Mutating a minibinder against an FCP1 homology domain

The target is an FCP1 homology domain-containing protein from an Acidobacteriota bacterium: MSPQRSCLVFLDFDGVLRRKDAAPRCFEKPLLDLFESAVRRIPGAEIVITSSWRDVAGLKELRRLFSPDVAQGIVGVTPFVPGGRYREILAYRSRAAAEGRPWVVVDDDPVSYPSGIPLILVDPATGFTEKDADRLVEMAANSRLYAPEPT

The starting design is a 67-residue minibinder: GEEEREELKEEVQNAAIDAVIELKKAYFEELERLAGAGSGEIEANKQAYYEMRLAIRDSFIEAMDAI

Co-folded model of the target and the binder:
């Protein structure tokens, strides 16, 4: 079965769907709504969870944090490997189903990623914003045509 | 019984998620303290964060196995 050639969205939770100092284990509804609305604007988009919550929670439990239609597009979690978040994303992208697909990272970590990758760097003091949502949709559309390969 | 066991597993998982959240908060606080530091200190902070994530995961697995 050939994988969908739509964009893979690598999604962090803390600092993105909940602000740095928000109540634990809860997404903030305005942030979640913005993210889900953005994903619904990207035809066939699939989500891969990078959050360290996946260290202690399975995909089934993590999907329940999202609206049912968006949850259906959450297709996996990155593997937990040494070398940091970017190495974990590369490991996922090396899989046959993921290889060659356009991608975007949504994360609040400013130091884990090399320059030149498709990154939406979220401010953890605010979490995911309307500006981030518009950028995600634009980057996903552009990455399907001319996605740069990481070096 | 089975219901009490499932409730205990949920409590253990909730505690583990709380620990993961607090660890990331501590990681970013250290990044702020290291503003302007050399790459070696940034990489050491990233390595410490990875090791502590392993410790939380290992403790979680051990706690779940005990249930």
């Amino acid at each position: 079965m050939s994988p969908q050639r739509s964009c893979l969205v690598f999604l962090d939770f803390d600092g993105v769907l909940r602000r740095k100092d928000a109540a634990p284990r809860c997404f903030e509804k305005p942030l979640l709504d913005l993210f889900e609305s953005a994903v619904r604007r990207i035809p066939g988009a699939e989500i891969v969870i990078t959050s360290s919550w996946r260290d202690v929670a399975g995909l089934k439990e993590l999907r329940r944090l999202f609206s049912p239609d968006v949850a259906q597009g959450i297709v996996g979690v990155t593997p937990f490997v040494p070398g940091g978040r970017y190495r974990e994303i590369l490991a996922y992208r090396s899989r046959a189903a993921a290889e060659g697909r356009p991608w975007v990272v949504v994360d609040d970590d400013p130091v884990s990623y090399p320059s030149g990758i498709p990154l939406i760097l979220v401010d953890p003091a605010t979490g995911f914003t309307e500006k981030d949502a518009d950028r995600l949709v634009e980057m996903a559309a552009n990455s399907r045509l001319y996605a740069p390969e990481p070096t | 019984g089975e219901e009490e066991r499932e409730e205990l597993k949920e409590e253990v998982q909730n505690a583990a998620i709380d620990a993961v959240i607090e660890l990331k908060k501590a990681y970013f606080e250290e990044l702020e303290r290291l503003a302007g530091a050399g790459s070696g200190e940034i990489e050491a902070n990233k390595q410490a964060y990875y090791e502590m994530r392993l410790a939380i995961r290992d403790s979680f697995i051990e706690a779940m196995d005990a249930i």

The site spans the target's helices, strands and loops. The binder's first helix runs past target Val56, Trp53 and Arg25 toward an acidic cluster around Asp12 and Asp108, while its second faces target Ser52, Asp55, Glu88 and the Phe80 loop. All structures and binding effects here are computational predictions, with no experimental measurements behind them. Mutations are always in the binder, and each mutant is made from, and compared with, the best design so far.

1. Do glutamine in place of Lys46 and phenylalanine in place of Arg53 improve affinity? Result: No, predicted affinity drops sharply. Gln46 loses the lysine's hydrogen bond to the backbone of target Val111. Phe53 still touches target Ser52 and Phe80, but an uncharged ring cannot keep the arginine's salt bridges to target Asp55 and Glu88. Either loss could be responsible.

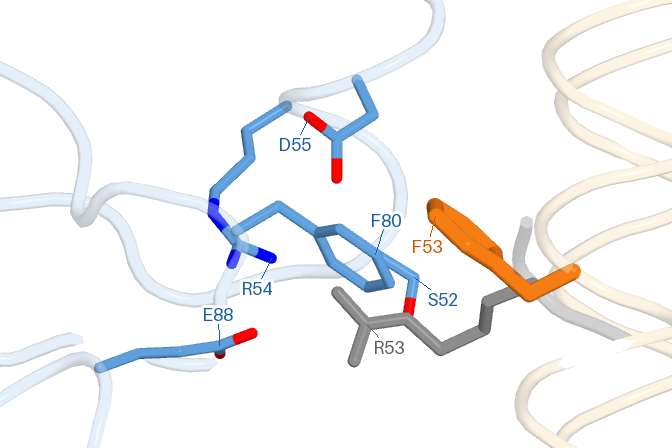
Phenylalanine in place of Arg53 near target Asp55, Phe80 and Glu88, with the old side chain gray, the new one orange and target residues blue. Only one of the repeated predictions is pictured each time, with dashes for its possible hydrogen bonds; the discussion ignores those that don't recur across predictions.

2. Isoleucine in place of Arg53 and glutamine in place of Arg57: keep or toss? Result: Toss; modelled binding is much worse. The binder can no longer be placed reliably. Both arginines met target Asp55 and Phe80, so removing their reach and charge plausibly undermines the second helix's hold.

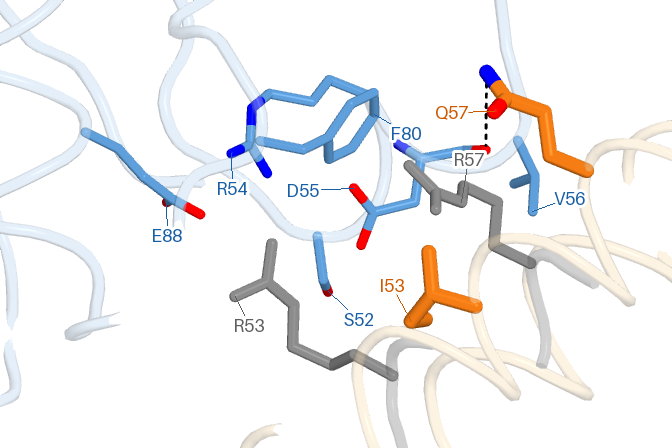
Isoleucine in place of Arg53 and glutamine in place of Arg57, near target Asp55, Phe80 and Glu88.

3. What follows from serine in place of Lys24 and glutamate in place of Lys25? Result: Reduced predicted binding. Ser24 hydrogen-bonds to target Ser52, but gives up salt bridges to target Asp12 and Asp108 and a backbone hydrogen bond to target Asp14. Glu25 turns a salt bridge with target Asp21 into a meeting of like charges. This acidic region seems to prefer positive partners.

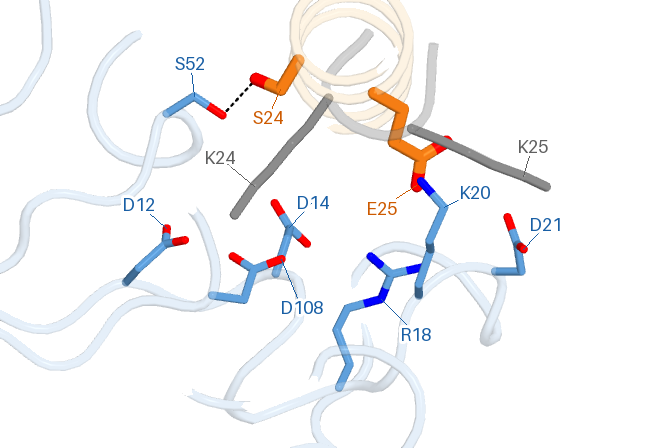
Serine in place of Lys24 and glutamate in place of Lys25, near target Asp12, Asp14, Asp21 and Asp108.

4. Is the mutant with lysine in place of Glu29 and phenylalanine in place of Tyr50 affinity-enhancing, affinity-reducing or neutral? Result: Neutral, as modelled. Neither residue at position 29 holds a lasting target contact. Phe50 lies against target Phe80, Val81 and Pro82 as the tyrosine did, suggesting that the hydroxyl is dispensable. Neither mutation is retained.

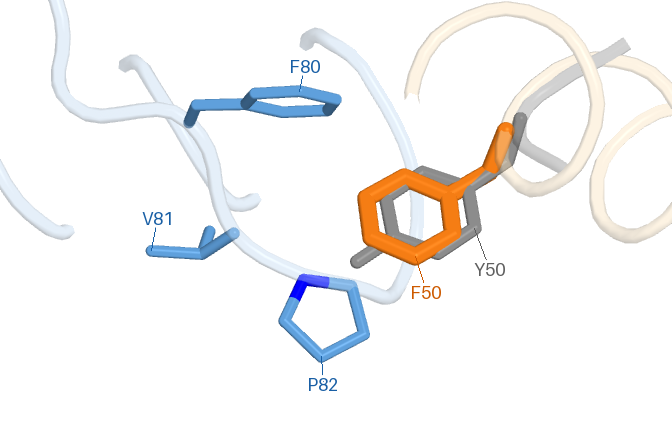
Phenylalanine in place of Tyr50, beside target Phe80, Val81 and Pro82.

5. With methionine in place of Asp18 and arginine in place of Tyr49, does the binder gain or lose affinity? Result: It is predicted to lose a great deal. No dependable binding arrangement emerges. Asp18 formed a salt bridge with target Arg25, which methionine cannot do, while Tyr49 only grazed target Ser52 and Arg85. The lost charge pair is a plausible cause, though this mutant cannot separate the two mutations.

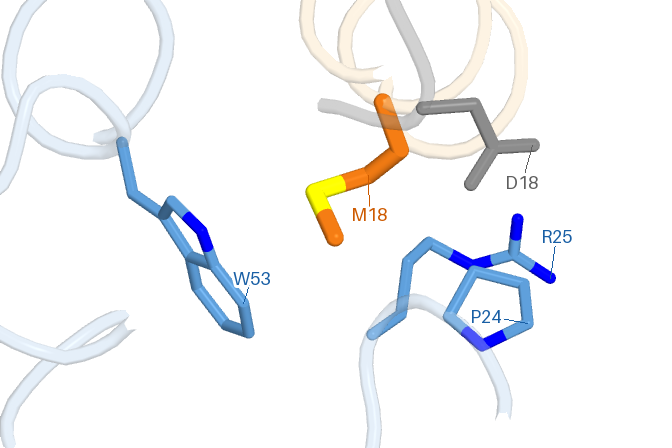
Methionine in place of Asp18, overlaid on the earlier design's pose near target Pro24, Arg25 and Trp53.

6. Does phenylalanine in place of Ile21 improve affinity? Result: No, computed affinity falls steeply. Isoleucine nestles among target Arg18, Pro24, Arg25 and Trp53. Of these, the ring keeps only Arg18, turning instead toward target Asp14 and Lys20. Shape appears to matter here as well as hydrophobicity.

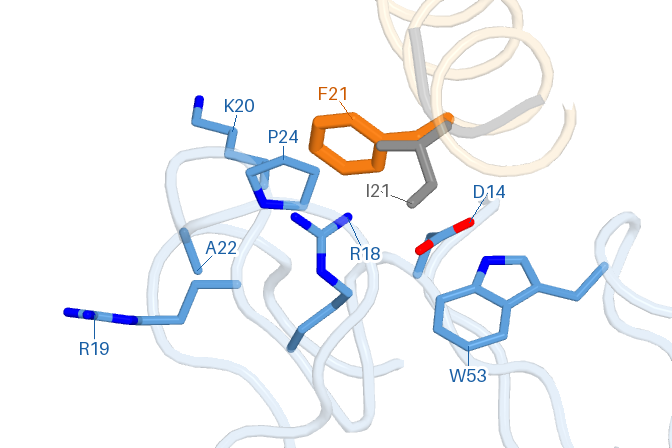
Phenylalanine in place of Ile21, among target Asp14, Arg18, Lys20, Pro24 and Trp53.

7. Aspartate in place of Glu32: keep or toss? Result: Either; predicted binding is essentially unaffected. Glutamate only brushes target Lys20, and the shorter aspartate makes no lasting contact, so there was probably little to lose. Glu32 stays.

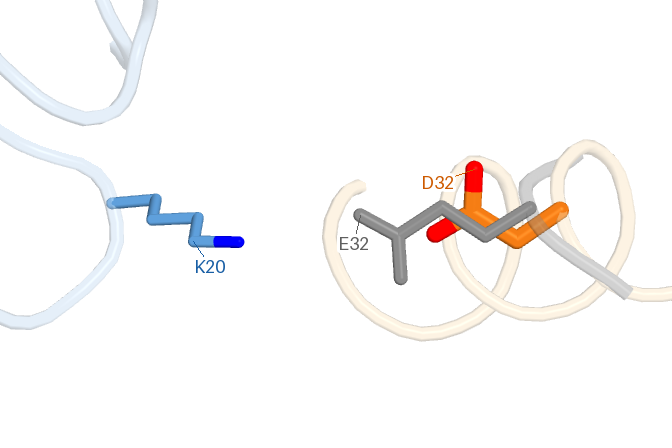
Aspartate in place of Glu32, near target Lys20.

8. What does leucine in place of Gln13 do to binding? Result: Modelled binding is about the same. Glutamine hydrogen-bonds to the backbone of target Val56 and touches target Ala57, whereas leucine rests against both. Nonpolar contact may offset the lost bond. Gln13 stays.

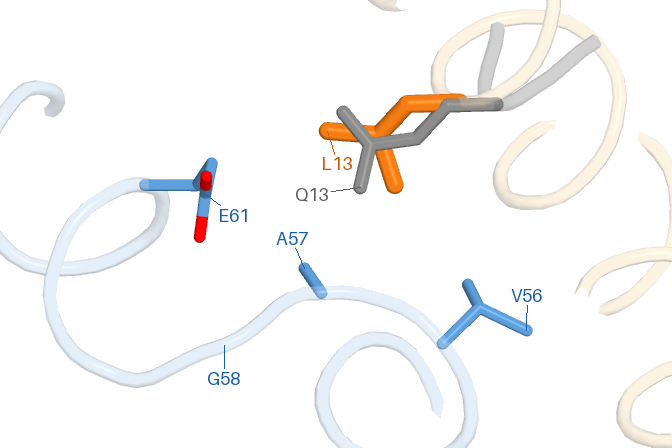
Leucine in place of Gln13, beside target Val56 and Ala57.

9. How would you classify lysine in place of Phe28? Result: Neutral in the prediction. The ring's contact with target Asp108, Asp109 and Pro110 gives way to a salt bridge with Asp108. Binder Lys24 also loses its bond to the backbone of target Asp14, so gains and losses may cancel. Phe28 stays.

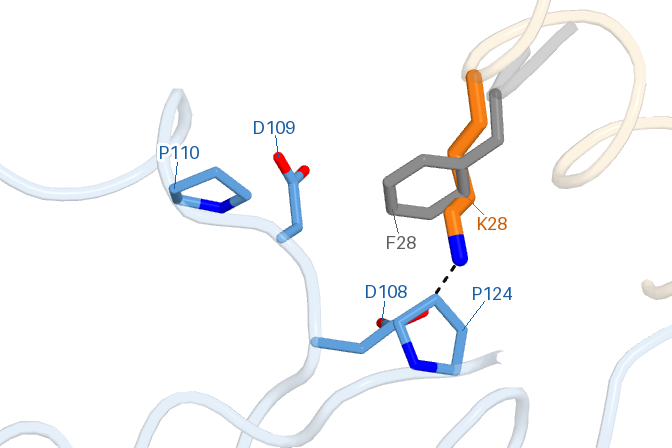
Lysine in place of Phe28, near target Asp108, Asp109 and Pro110.

10. Does phenylalanine in place of Leu54 gain or lose affinity? Result: Neither, by the computation. Both side chains lean on target Phe80, and the larger ring finds no additional partner. Leu54 stays.

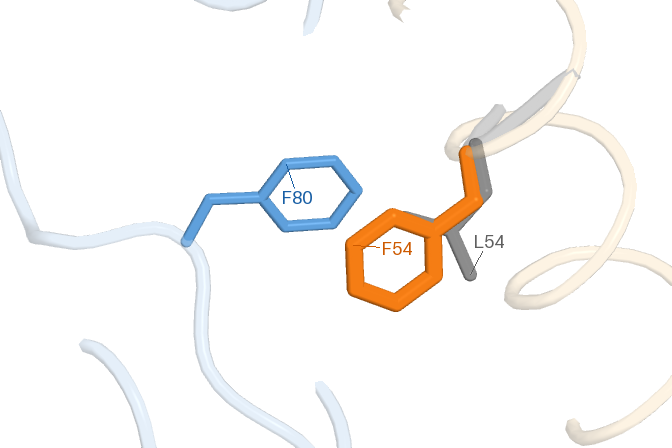
Phenylalanine in place of Leu54, beside target Phe80.

11. Do glutamine in place of Ile21 and isoleucine in place of Leu54 improve affinity? Result: No, predicted affinity drops heavily. Ile54 preserves the contact with target Phe80. Gln21 still touches target Pro24 and Trp53 and adds hydrogen bonds to target Asp14 and the Arg25 backbone, but leaves Arg18. Given mutant 6, position 21 is the likelier cause: new hydrogen bonds may not repay the loss of a snug nonpolar fit.

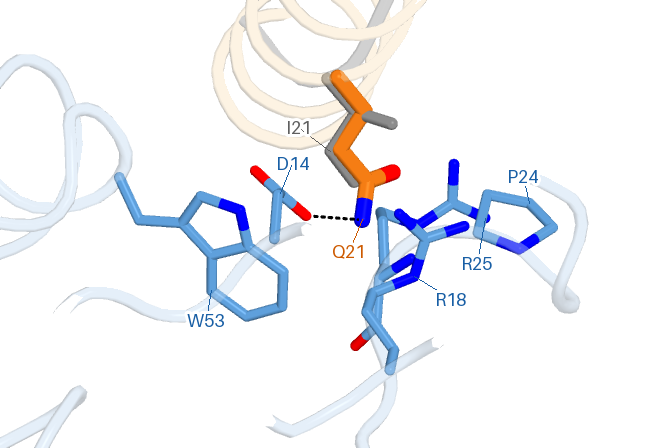
Glutamine in place of Ile21, among target Asp14, Arg18, Pro24, Arg25 and Trp53.

12. Leucine in place of Tyr50 and threonine in place of Arg53: keep or toss? Result: Toss; expected binding is far weaker. The modelled complex becomes uncertain. The ring against the target's Phe80 loop and the charge that paired with target Asp55 and Glu88 disappear together. Every mutant lacking Arg53 has fared badly, though each carries a second mutation.

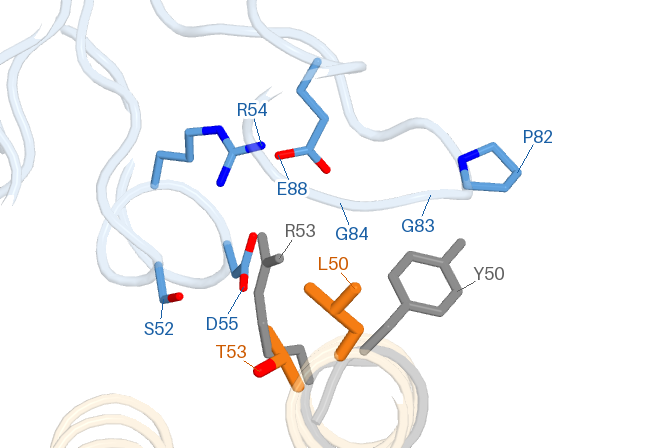
Leucine in place of Tyr50 and threonine in place of Arg53, near target Asp55, Pro82 and Glu88.

13. What is the consequence of lysine in place of Phe60? Result: Predicted binding is practically unaltered. A nonpolar contact with target Val56 becomes a hydrogen bond to its backbone. Binder Ile17 and Val20 also reach that valine, while Ile21 loses touch with target Arg18 and Arg25, which looks like an even exchange. Phe60 stays.

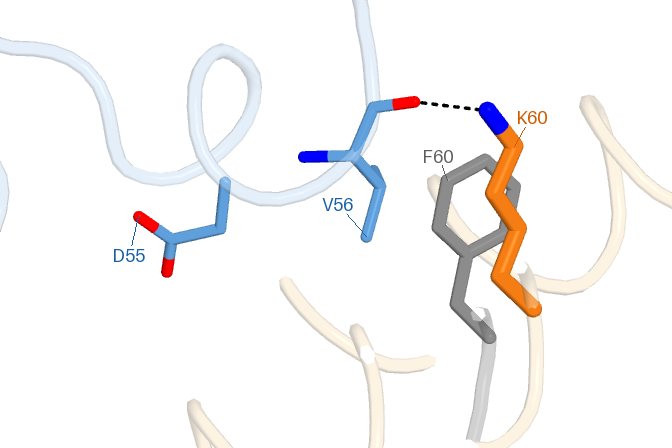
Lysine in place of Phe60, near target Asp55 and Val56.

14. Is glycine in place of Ala16 affinity-enhancing, affinity-reducing or neutral? Result: Affinity-enhancing, as modelled. Without its methyl group, position 16 scarcely meets target Val56, and binder Ile17 and Val20 now contact it. The helix may settle closer, but mutant 13 gained those same contacts without benefit, so they are an incomplete explanation. This becomes the best design so far.

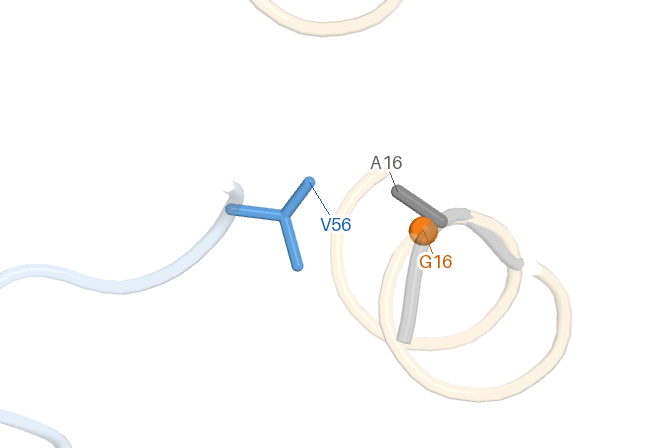
Glycine in place of Ala16, beside target Val56.

15. With glutamine in place of Val20 and lysine in place of Tyr49, is affinity gained or lost? Result: The predicted loss is large. The binder finds no trustworthy position. Val20 sat against target Ser52, Trp53 and Val56, where a longer, polar side chain may fit poorly. Tyr49 made only glancing contacts, but a contribution from the lysine cannot be excluded.

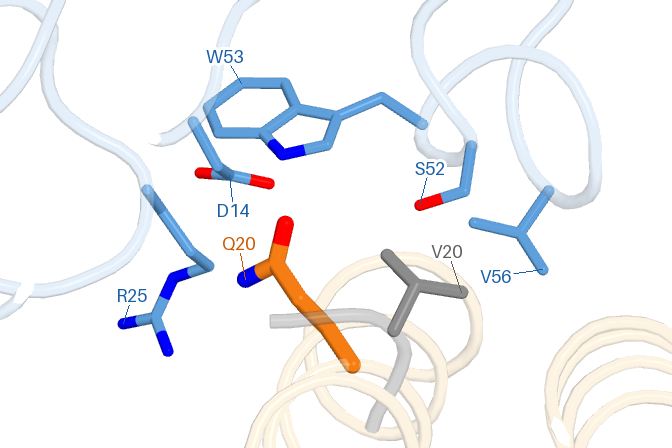
Glutamine in place of Val20, overlaid on the earlier design's pose near target Ser52, Trp53 and Val56.

16. Do arginine in place of Tyr49 and glycine in place of Met52 improve affinity? Result: Yes, predicted affinity improves. Arg49 hydrogen-bonds to target Ser52, which the tyrosine only skimmed, despite lying near the like-charged target Arg85. Binder Arg53 also gains a bond to Ser52. Binder position 52 has no stable target contact before or after, and neither mutation can be credited alone. Both are carried forward. Because Arg49 also appeared in mutant 5, suspicion there shifts further toward the loss of Asp18.

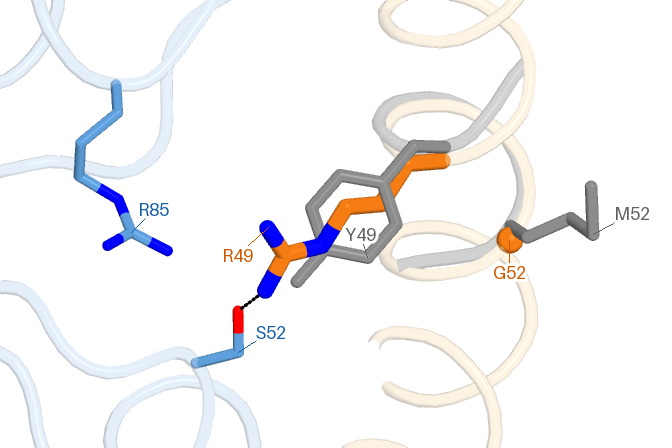
Arginine in place of Tyr49 and glycine in place of Met52, with target Ser52 and Arg85.

17. Alanine in place of Gly16: keep or toss? Result: Either; computed binding hardly moves. The methyl group restores contact with target Val56. Glycine's earlier advantage is not evident alongside Arg49 and Gly52, and the contacts do not say why. Gly16 stays.

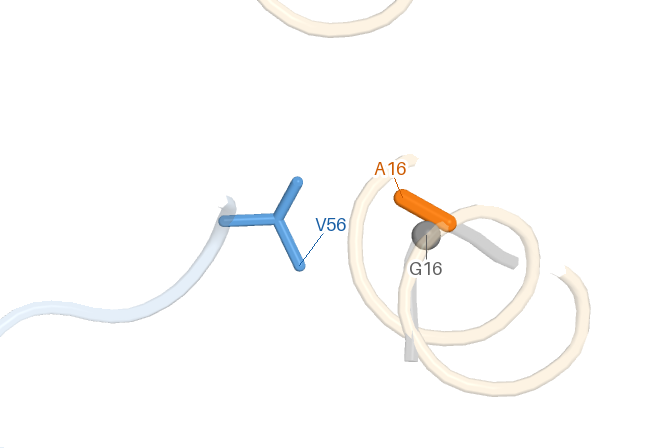
Alanine in place of Gly16, beside target Val56.

18. What does valine in place of Arg57 do to binding? Result: Greatly reduced predicted binding. The complex cannot be modelled with assurance. Arg57 lay against target Phe80, which a short, branched side chain may not reach. This lone mutation suggests that losing Arg57 also contributed in mutant 2.

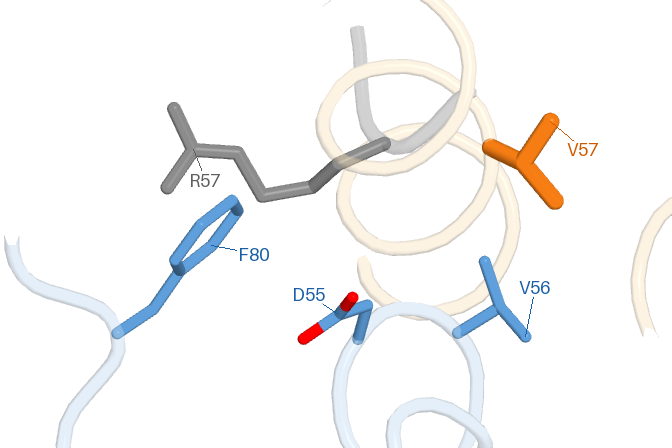
Valine in place of Arg57, overlaid on the earlier design's pose near target Asp55, Val56 and Phe80.

The best design overall is mutant 16, carrying Gly16, Arg49 and Gly52. It is predicted to bind better than the start, with a confidently modelled interface: GEEEREELKEEVQNAGIDAVIELKKAYFEELERLAGAGSGEIEANKQARYEGRLAIRDSFIEAMDAI

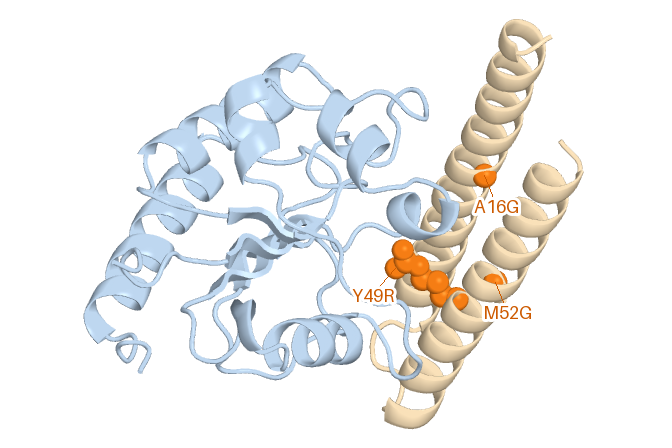
The final complex, with the target pale blue, the binder pale orange and the side chains that differ from the start as orange spheres.

On the binder's first helix, the predictions favor a branched nonpolar Ile21 against target Pro24 and Trp53, and disfavor phenylalanine there. Paired mutations suggest keeping a compact Val20 by target Trp53, an acidic Asp18 opposite target Arg25, and a positive Lys24 reaching target Asp12 and Asp108. They also argue against glutamine at position 21 and a negative charge at 25.

On the second helix, the predictions favor the long Arg57 against target Phe80 and, less directly, Arg53 pairing with target Asp55 and Glu88, with an aromatic ring at 50 against the Phe80 loop. Shorter or uncharged replacements for these arginines are best avoided. Arg49 bonding to target Ser52 is favored in combination with Gly52, and position 16 suits glycine or, in that setting, alanine. Binder positions 13, 28, 29, 32, 54 and 60 each tolerate a substitution with no predicted gain.